The target is a NUDIX hydrolase from the Parcubacteria group.

Target sequence: MRIPIVNEQDNLLYFKDKSERDKRKEITRSSSLIIFNEKGEVLLAKRSKNKKNSPNVWGPSAEGSLEEGDTYESNAIKEAEEEIGIKLDNVIIGPKRRESDNYHEYFIQCFFATISSSTKFTL

Starting minibinder sequence: SKAEKVRMVQRVASIVVEYLESQGYTVSATLSITPLDPDDDDDDDDNVVVRVKLIHTDKNGNTRTITITKP

Structure prediction before any mutation:
Amino acid sequence: MRIPIVNEQDNLLYFKDKSERDKRKEITRSSSLIIFNEKGEVLLAKRSKNKKNSPNVWGPSAEGSLEEGDTYESNAIKEAEEEIGIKLDNVIIGPKRRESDNYHEYFIQCFFATISSSTKFTL
Amino acid sequence: SKAEKVRMVQRVASIVVEYLESQGYTVSATLSITPLDPDDDDDDDDNVVVRVKLIHTDKNGNTRTITITKP
């Protein structure tokens, strides 16, 4: 599957197979989603079957790289369905950041969503 | 580790703060680190809960709280 490669202004340059990416020079795109309940609570926990009944376990972040054909928003919704099993109709656009770490260079577009604290997540 | 939990919570908190400030809110943040088992004297690096409370105030002085927790 090909991924978008962008310049420092987040303009698309070309698509490239993910395995051929030069991590030191080529900038990719990612989406991040932060989920709140109606009480303003965010729980940052990895999902597992053994932890679904833990008190205050809900609303984990979902995050992933864009592929060819994704928008930042469509990817955020896709990642929420894949990682935590929720279907979102829309999201609130948050900050965009330019990030660098030991593995790669990327832009990340953050989004927010609100769900009920009684919603169970499918993993 | 405790350090990794702090980094995760602070990263998410910084994103939320940036958003809230862009919307005109004033934000104050309080970091707390508490033991998972308060009766345990173990200094195990993974035996903590990290929380940030973000108190944000609108232009009318009304306040609300967002809580970000990493158990």

All structures and binding effects described here are computed, not measured.

## Round 1

Problem: What does Y25L+H56Y do to the starting binder?

Solution: Predicted binding is stronger, and this design becomes the current lead. Neither binder position 25, in a loop, nor 56, in strand 2, touches the target steadily before or after. Elsewhere, binder V16 loses contact with target F36. The contacts do not explain the gain, and neither change can be credited alone.

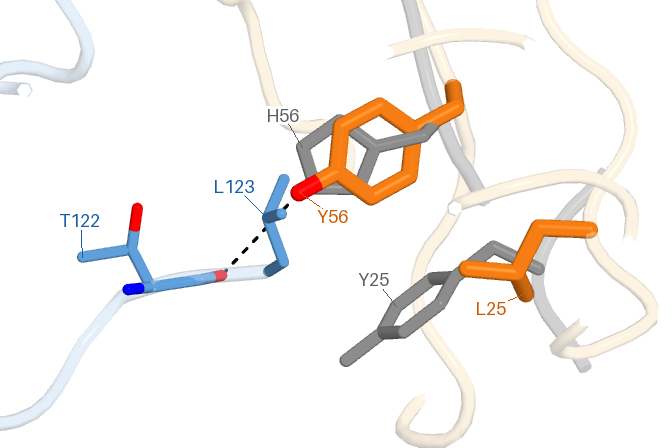
Binder changes Y25L+H56Y with target T122 and L123; old side chains are gray, new ones orange and target residues blue. Dashes in these pictures mark polar contacts in a single prediction; the text follows the consensus of the predictions, so the two can differ.

## Round 2

Problem: How does the current lead respond to I15W+T69W?

Solution: Predicted binding weakens, so the pair is dropped. Binder I15, in helix 1, rests against target I34, P95, C110 and F112, a largely nonpolar patch. Tryptophan reaches target R97 and I108 but leaves F112, suggesting that its broad ring fits the patch less well. In binder strand 3, W69 keeps threonine's backbone hydrogen bonds to target V42 and L44 and its contact with L43.

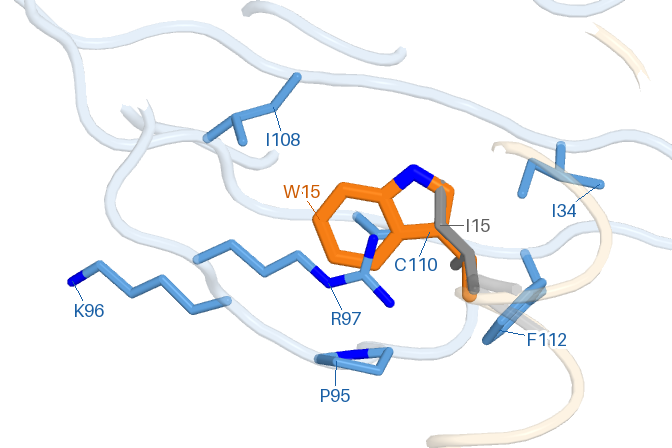
Binder I15W among target I34, P95, R97, I108, C110 and F112.

## Round 3

Problem: What follows from R11A+L20W, both in binder helix 1?

Solution: Predicted binding is far weaker, and the current lead stays. Binder R11 forms a salt bridge with target E63, whereas the short, uncharged alanine only grazes target R97. Losing that charge pair is a likely cause. Binder position 20 has no steady target contact with either side chain, though tryptophan could disturb the binder's own fold.

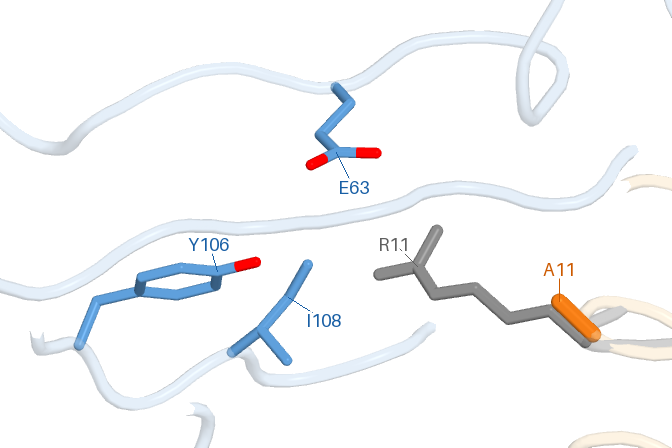
Binder R11A with target E63, Y106 and I108.

## Round 4

Problem: Which way does S14A+E18R move predicted binding?

Solution: It becomes much weaker, and neither change is kept. From helix 1, binder S14 hydrogen-bonds to target R97, including through backbone, and binder E18 forms a salt bridge with the same arginine. A14 loses the hydrogen bonding, while R18 retains only the contact with target P95. The pair removes R97's polar partners and puts a positive charge nearby, which may repel it.

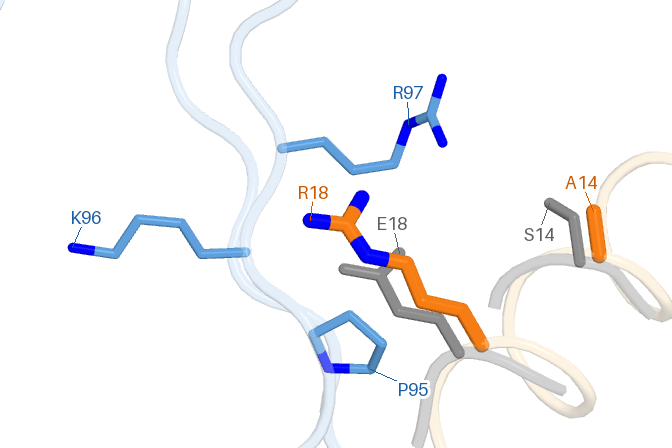
Binder S14A+E18R beside target P95, K96 and R97.

## Round 5

Problem: How does the binder fare with I15K+K70R?

Solution: The pair gives far weaker predicted binding and is discarded. Binder K15 hydrogen-bonds to target S32 and still touches I34 and C110, but loses P95 and F112. Placing a charge in this nonpolar patch probably costs more than the bond repays. In strand 3, binder position 70 moves from target L44 to W58. Other contacts shift too, including a lost backbone bond between binder T69 and target V42.

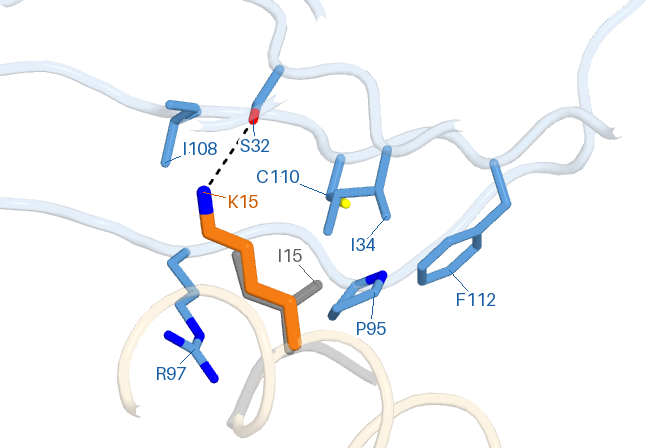
Binder I15K with target S32, I34, P95, C110 and F112.

## Round 6

Problem: What is the effect of Y56V+K70W?

Solution: Predicted binding weakens sharply, leaving the current lead in place. Binder W70 keeps lysine's contact with target L44 and adds W58. However, binder V12 and I68 both come off L44, and binder T69 loses its backbone bond to target V42, so the bulky ring may displace its neighbors. Binder position 56 still has no steady target contact, but could matter through the fold.

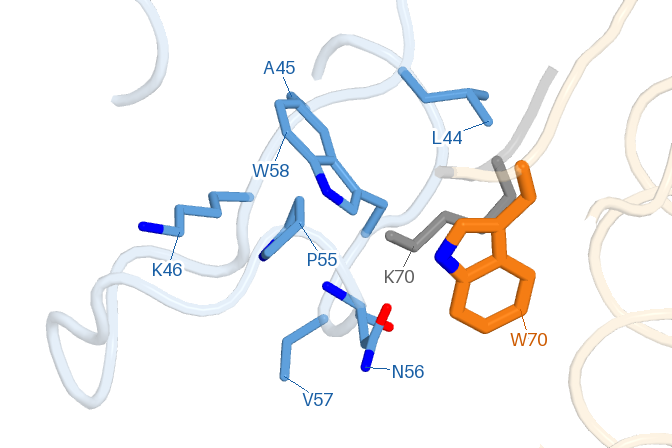
Binder K70W near target L44, V57 and W58.

## Round 7

Problem: How does S14E+Y56F compare with the current lead?

Solution: Its predicted binding is much weaker, and it is set aside. Glutamate might seem a natural partner for target R97, yet binder E14 only brushes it, and serine's hydrogen bonding disappears. The site may suit a short polar group better than a long charged one. Neither ring at binder position 56 engages the target, although an indirect effect remains possible.

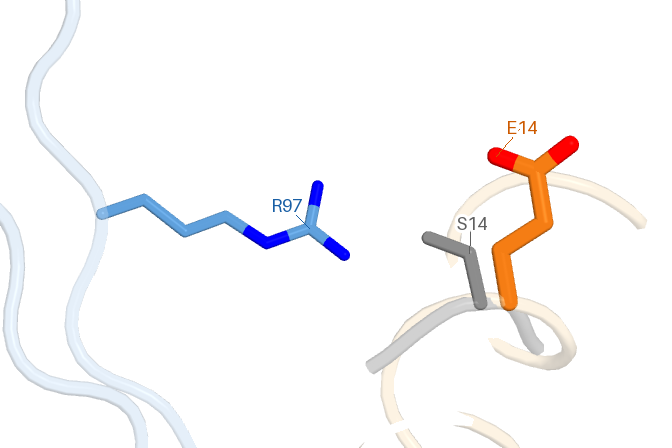
Binder S14E next to target R97.

## Round 8

Problem: What happens with Y56H+K70Q?

Solution: Weaker predicted binding results, so the current lead stands. Binder Q70 leaves target L44 to lie against W58 and hydrogen-bond to its backbone. Binder M8 and P71 gain contacts nearby, but binder T69 loses its backbone bonds to target V42 and L44 and its contact with L43. That trade may be unfavorable. Y56H also undoes part of round 1, which could contribute despite the lack of steady target contact there.

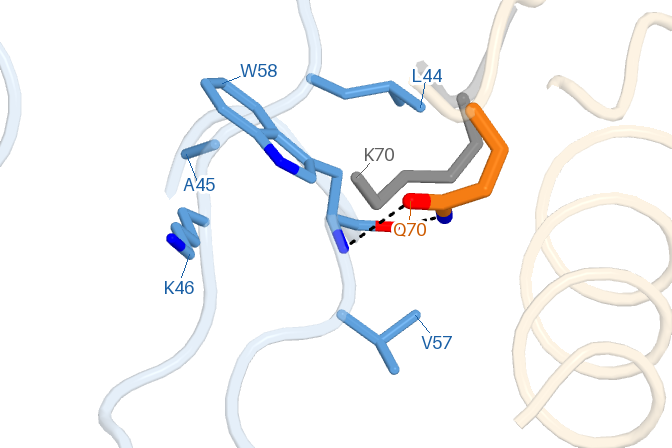
Binder K70Q with target L44, V57 and W58.

## Round 9

Problem: What does M8L+D42V do to predicted binding?

Solution: It becomes stronger, and both changes join Y25L+H56Y in the current lead. In helix 1, binder M8 only skims target L44, whereas L8 settles against L44, W58 and G59. Branched, less flexible leucine plausibly fits this nonpolar surface better. The gain comes even though binder V12 loses target L44 and binder T69 loses target V42 and L43. Binder loop position 42 makes no steady target contact either way, so M8L is the likelier contributor, but it is not tested alone.

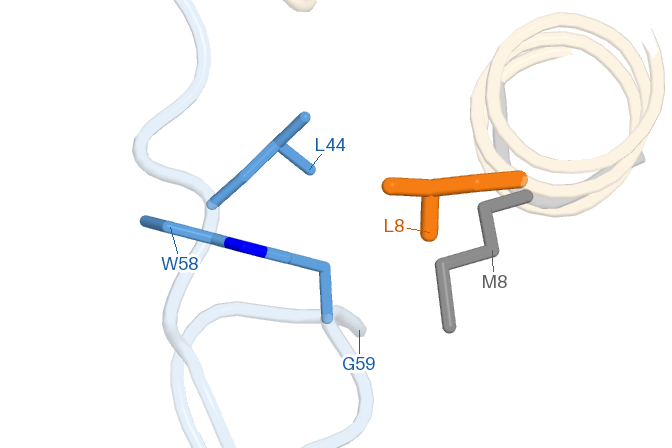
Binder M8L with target L44, W58 and G59.

## Round 10

Problem: How does T65I+I68M, in binder strand 3, turn out?

Solution: Predicted binding is weaker, and the pair is not carried forward. Binder I68 lies against target V42 and L44, while methionine keeps only V42, suggesting that the branched shape spans these residues better. Binder position 65 makes only glancing contact with target K39 and G40 in either form. Binder T69 regains backbone bonds and binder V12 returns to target L44, without offsetting the loss.

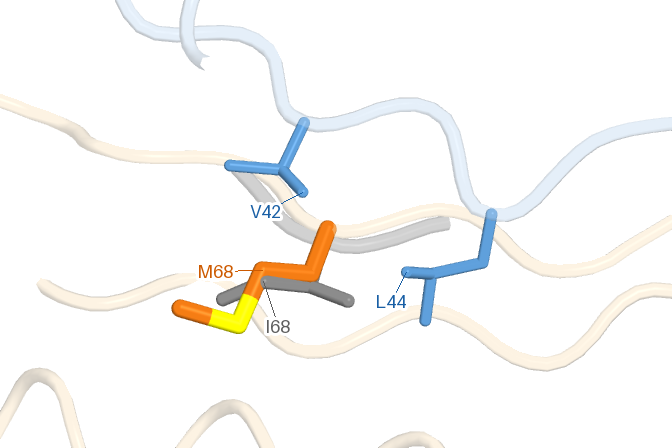
Binder I68M beside target V42 and L44.

## Round 11

Problem: What comes of R11E+S14E?

Solution: This pair weakens predicted binding, and the current lead is retained. Binder E11 loses the salt bridge to target E63, whose charge it now shares, and binder E14 again gives up the hydrogen bonding to target R97. These losses probably outweigh a new contact between binder Y19 and target I92. The drop is smaller than in rounds 3 and 7, which have a different parent design and different accompanying changes.

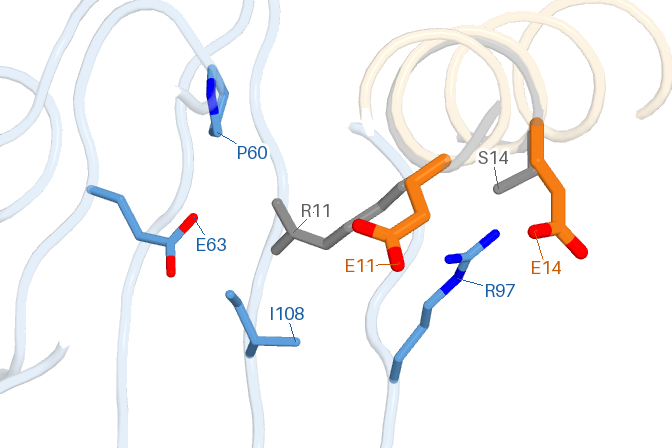
Binder R11E+S14E with target P60, E63, R97 and I108.

## Round 12

Problem: How does predicted binding respond to D37E+D41S?

Solution: It is essentially unchanged, and the current lead keeps its aspartates. Both binder positions are loop residues with no steady target contact before or after. Lengthening one acidic side chain and removing the other's charge therefore seems to matter little to the interface.

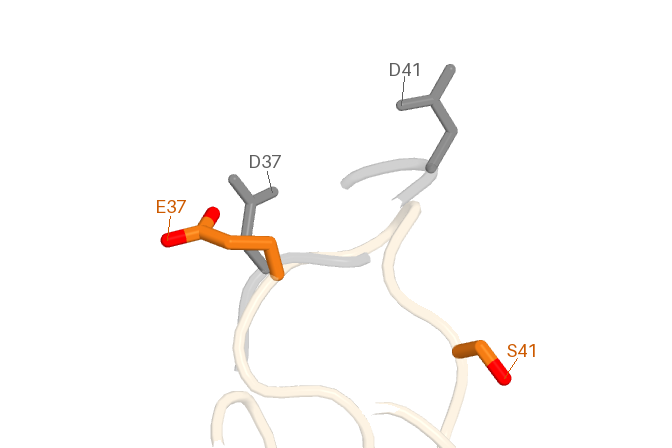
Binder D37E+D41S, with no target residue close enough to draw.

## Round 13

Problem: What is the result of Y19A+I66V?

Solution: The design is predicted to bind more weakly and is dropped. In helix 1, binder A19 still touches target P95 and F112, but a methyl group offers these rings much less surface than tyrosine does, which may explain the decline. In strand 3, binder position 66 trades marginal contact with target G40 and V42 for packing against F36. Its share of the outcome is unknown.

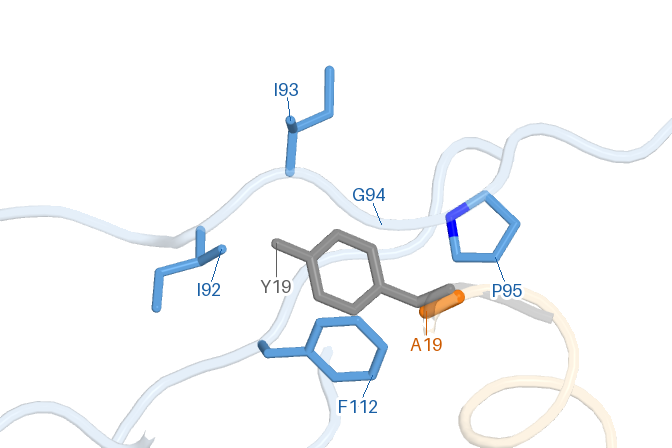
Binder Y19A near target I92, P95 and F112.

## Round 14

Problem: How does the current lead fare with T69F+K70M?

Solution: Predicted binding comes out weaker, so neither change stays. Binder T69 only grazes target L44, whereas F69 touches E41, V42 and L43 and makes backbone bonds to V42 and L44. Binder V12, Y19 and P71 gain contacts too. Binder K70, however, touches target L44 and W58 in the current lead, and M70 keeps only L44. Losing lysine may matter, but the contacts do not readily explain the result.

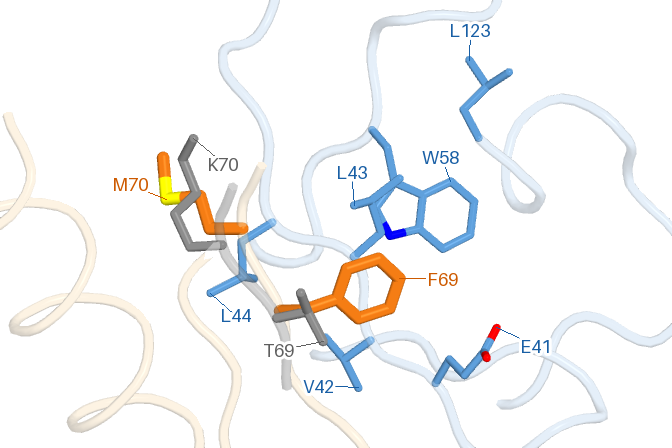
Binder T69F+K70M with target E41, V42, L43, L44 and W58.

## Round 15

Problem: What does I15L+E18W do?

Solution: It makes predicted binding far weaker and is rejected. Binder L15 touches the same target residues as isoleucine. Binder W18 lies against target G94, P95 and F112 but cannot form glutamate's salt bridge to R97. Binder S14 also loses target R97, and binder R11 loses target E63. New nonpolar contacts, including some from binder V12 and Y19, apparently cannot replace this polar network, though either change could be what disrupts it.

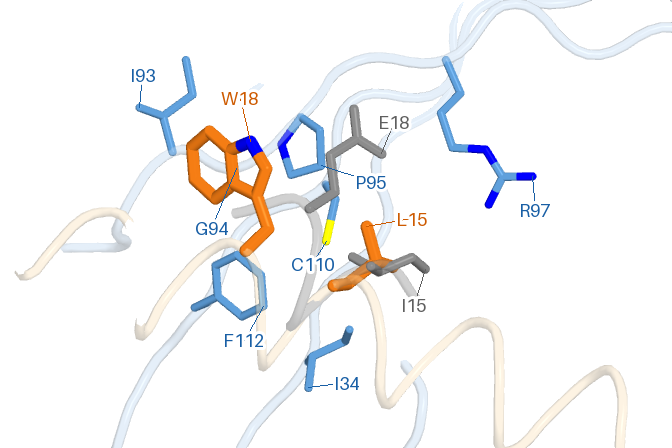
Binder I15L+E18W among target I34, G94, P95, R97, C110 and F112.

## Round 16

Problem: Where does Y19H+I68L leave predicted binding?

Solution: It ends up weaker, and the current lead holds. Binder H19 keeps target P95 and F112, though with a smaller, more polar ring. Binder L68 loses target L44 and scarcely reaches V42. As in round 10, binder V12 and T69 recover contacts without rescuing the design. Both rounds suggest that isoleucine's shape matters at position 68, although neither isolates it.

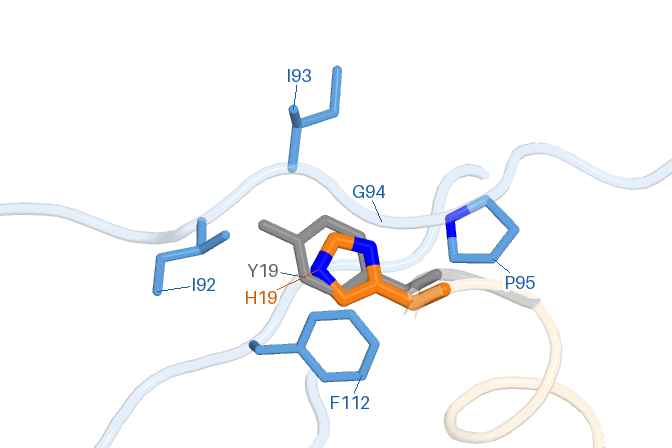
Binder Y19H near target I92, P95 and F112.

## Round 17

Problem: What is the outcome of L8M+T69Y?

Solution: Predicted binding weakens, and the pair is left out. Restoring methionine at binder position 8 loses target W58 and G59 and leaves only a light touch on L44. Binder Y69 gains target E41 and L43, plus backbone bonds to V42 and L44. The result agrees with round 9 in favoring leucine, but every design with an aromatic residue at binder position 69 is predicted weaker, so either change may contribute.

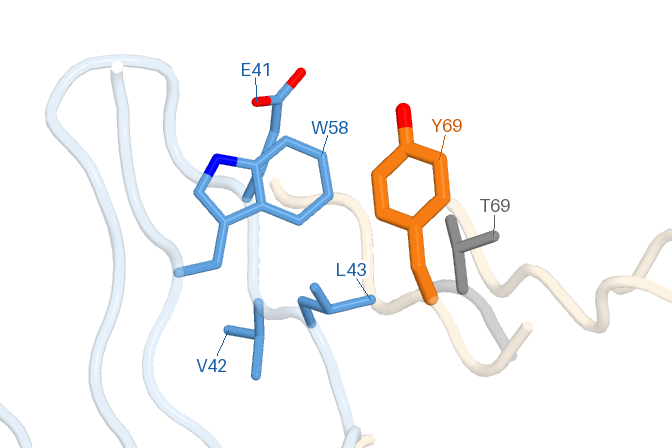
Binder T69Y with target E41, V42, L43 and W58.

## The final design

The best design comes from round 9 and carries M8L+Y25L+D42V+H56Y. Its predicted binding is far stronger than the starting binder's, and its interface is modelled with confidence.

Final sequence: SKAEKVRLVQRVASIVVEYLESQGLTVSATLSITPLDPDDDVDDDDNVVVRVKLIYTDKNGNTRTITITKP

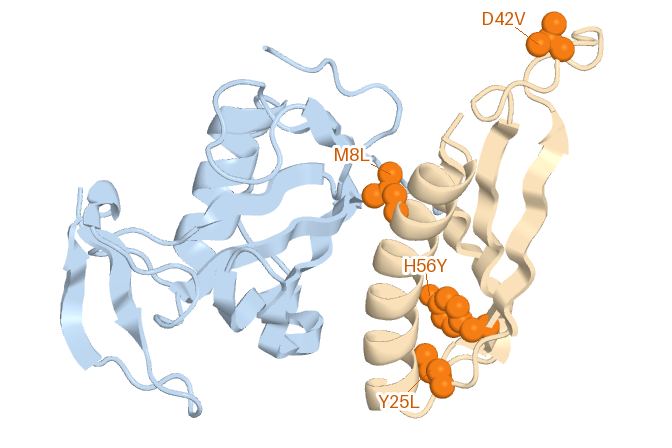
The final complex, with the target pale blue, the binder pale orange and side chains that differ from the start as orange spheres.

## What this target wants

Because the changes come in pairs, preferences at single positions are inferences. Along binder helix 1, the predictions favor branched nonpolar side chains: L8 against target L44, W58 and G59, and I15 against target I34, P95, C110 and F112, with binder V12 also touching I34. They favor a large ring, binder Y19, over target P95 and F112. Beside this packing they favor matched polar partners: positive R11 for target E63, and small, hydrogen-bonding S14 with negative E18 for target R97.

In binder strand 3, T67 pairs its backbone with target G40 and V42. The predictions favor I68 across target V42 and L44, and K70 along target L44 and W58.

They disfavor a charge or bulky ring at binder position 15, aromatic residues at 69, and the replacements tried at 19, 68 and 70. They also consistently disfavor giving up the polar contacts with target E63 and R97, even in exchange for more nonpolar contact.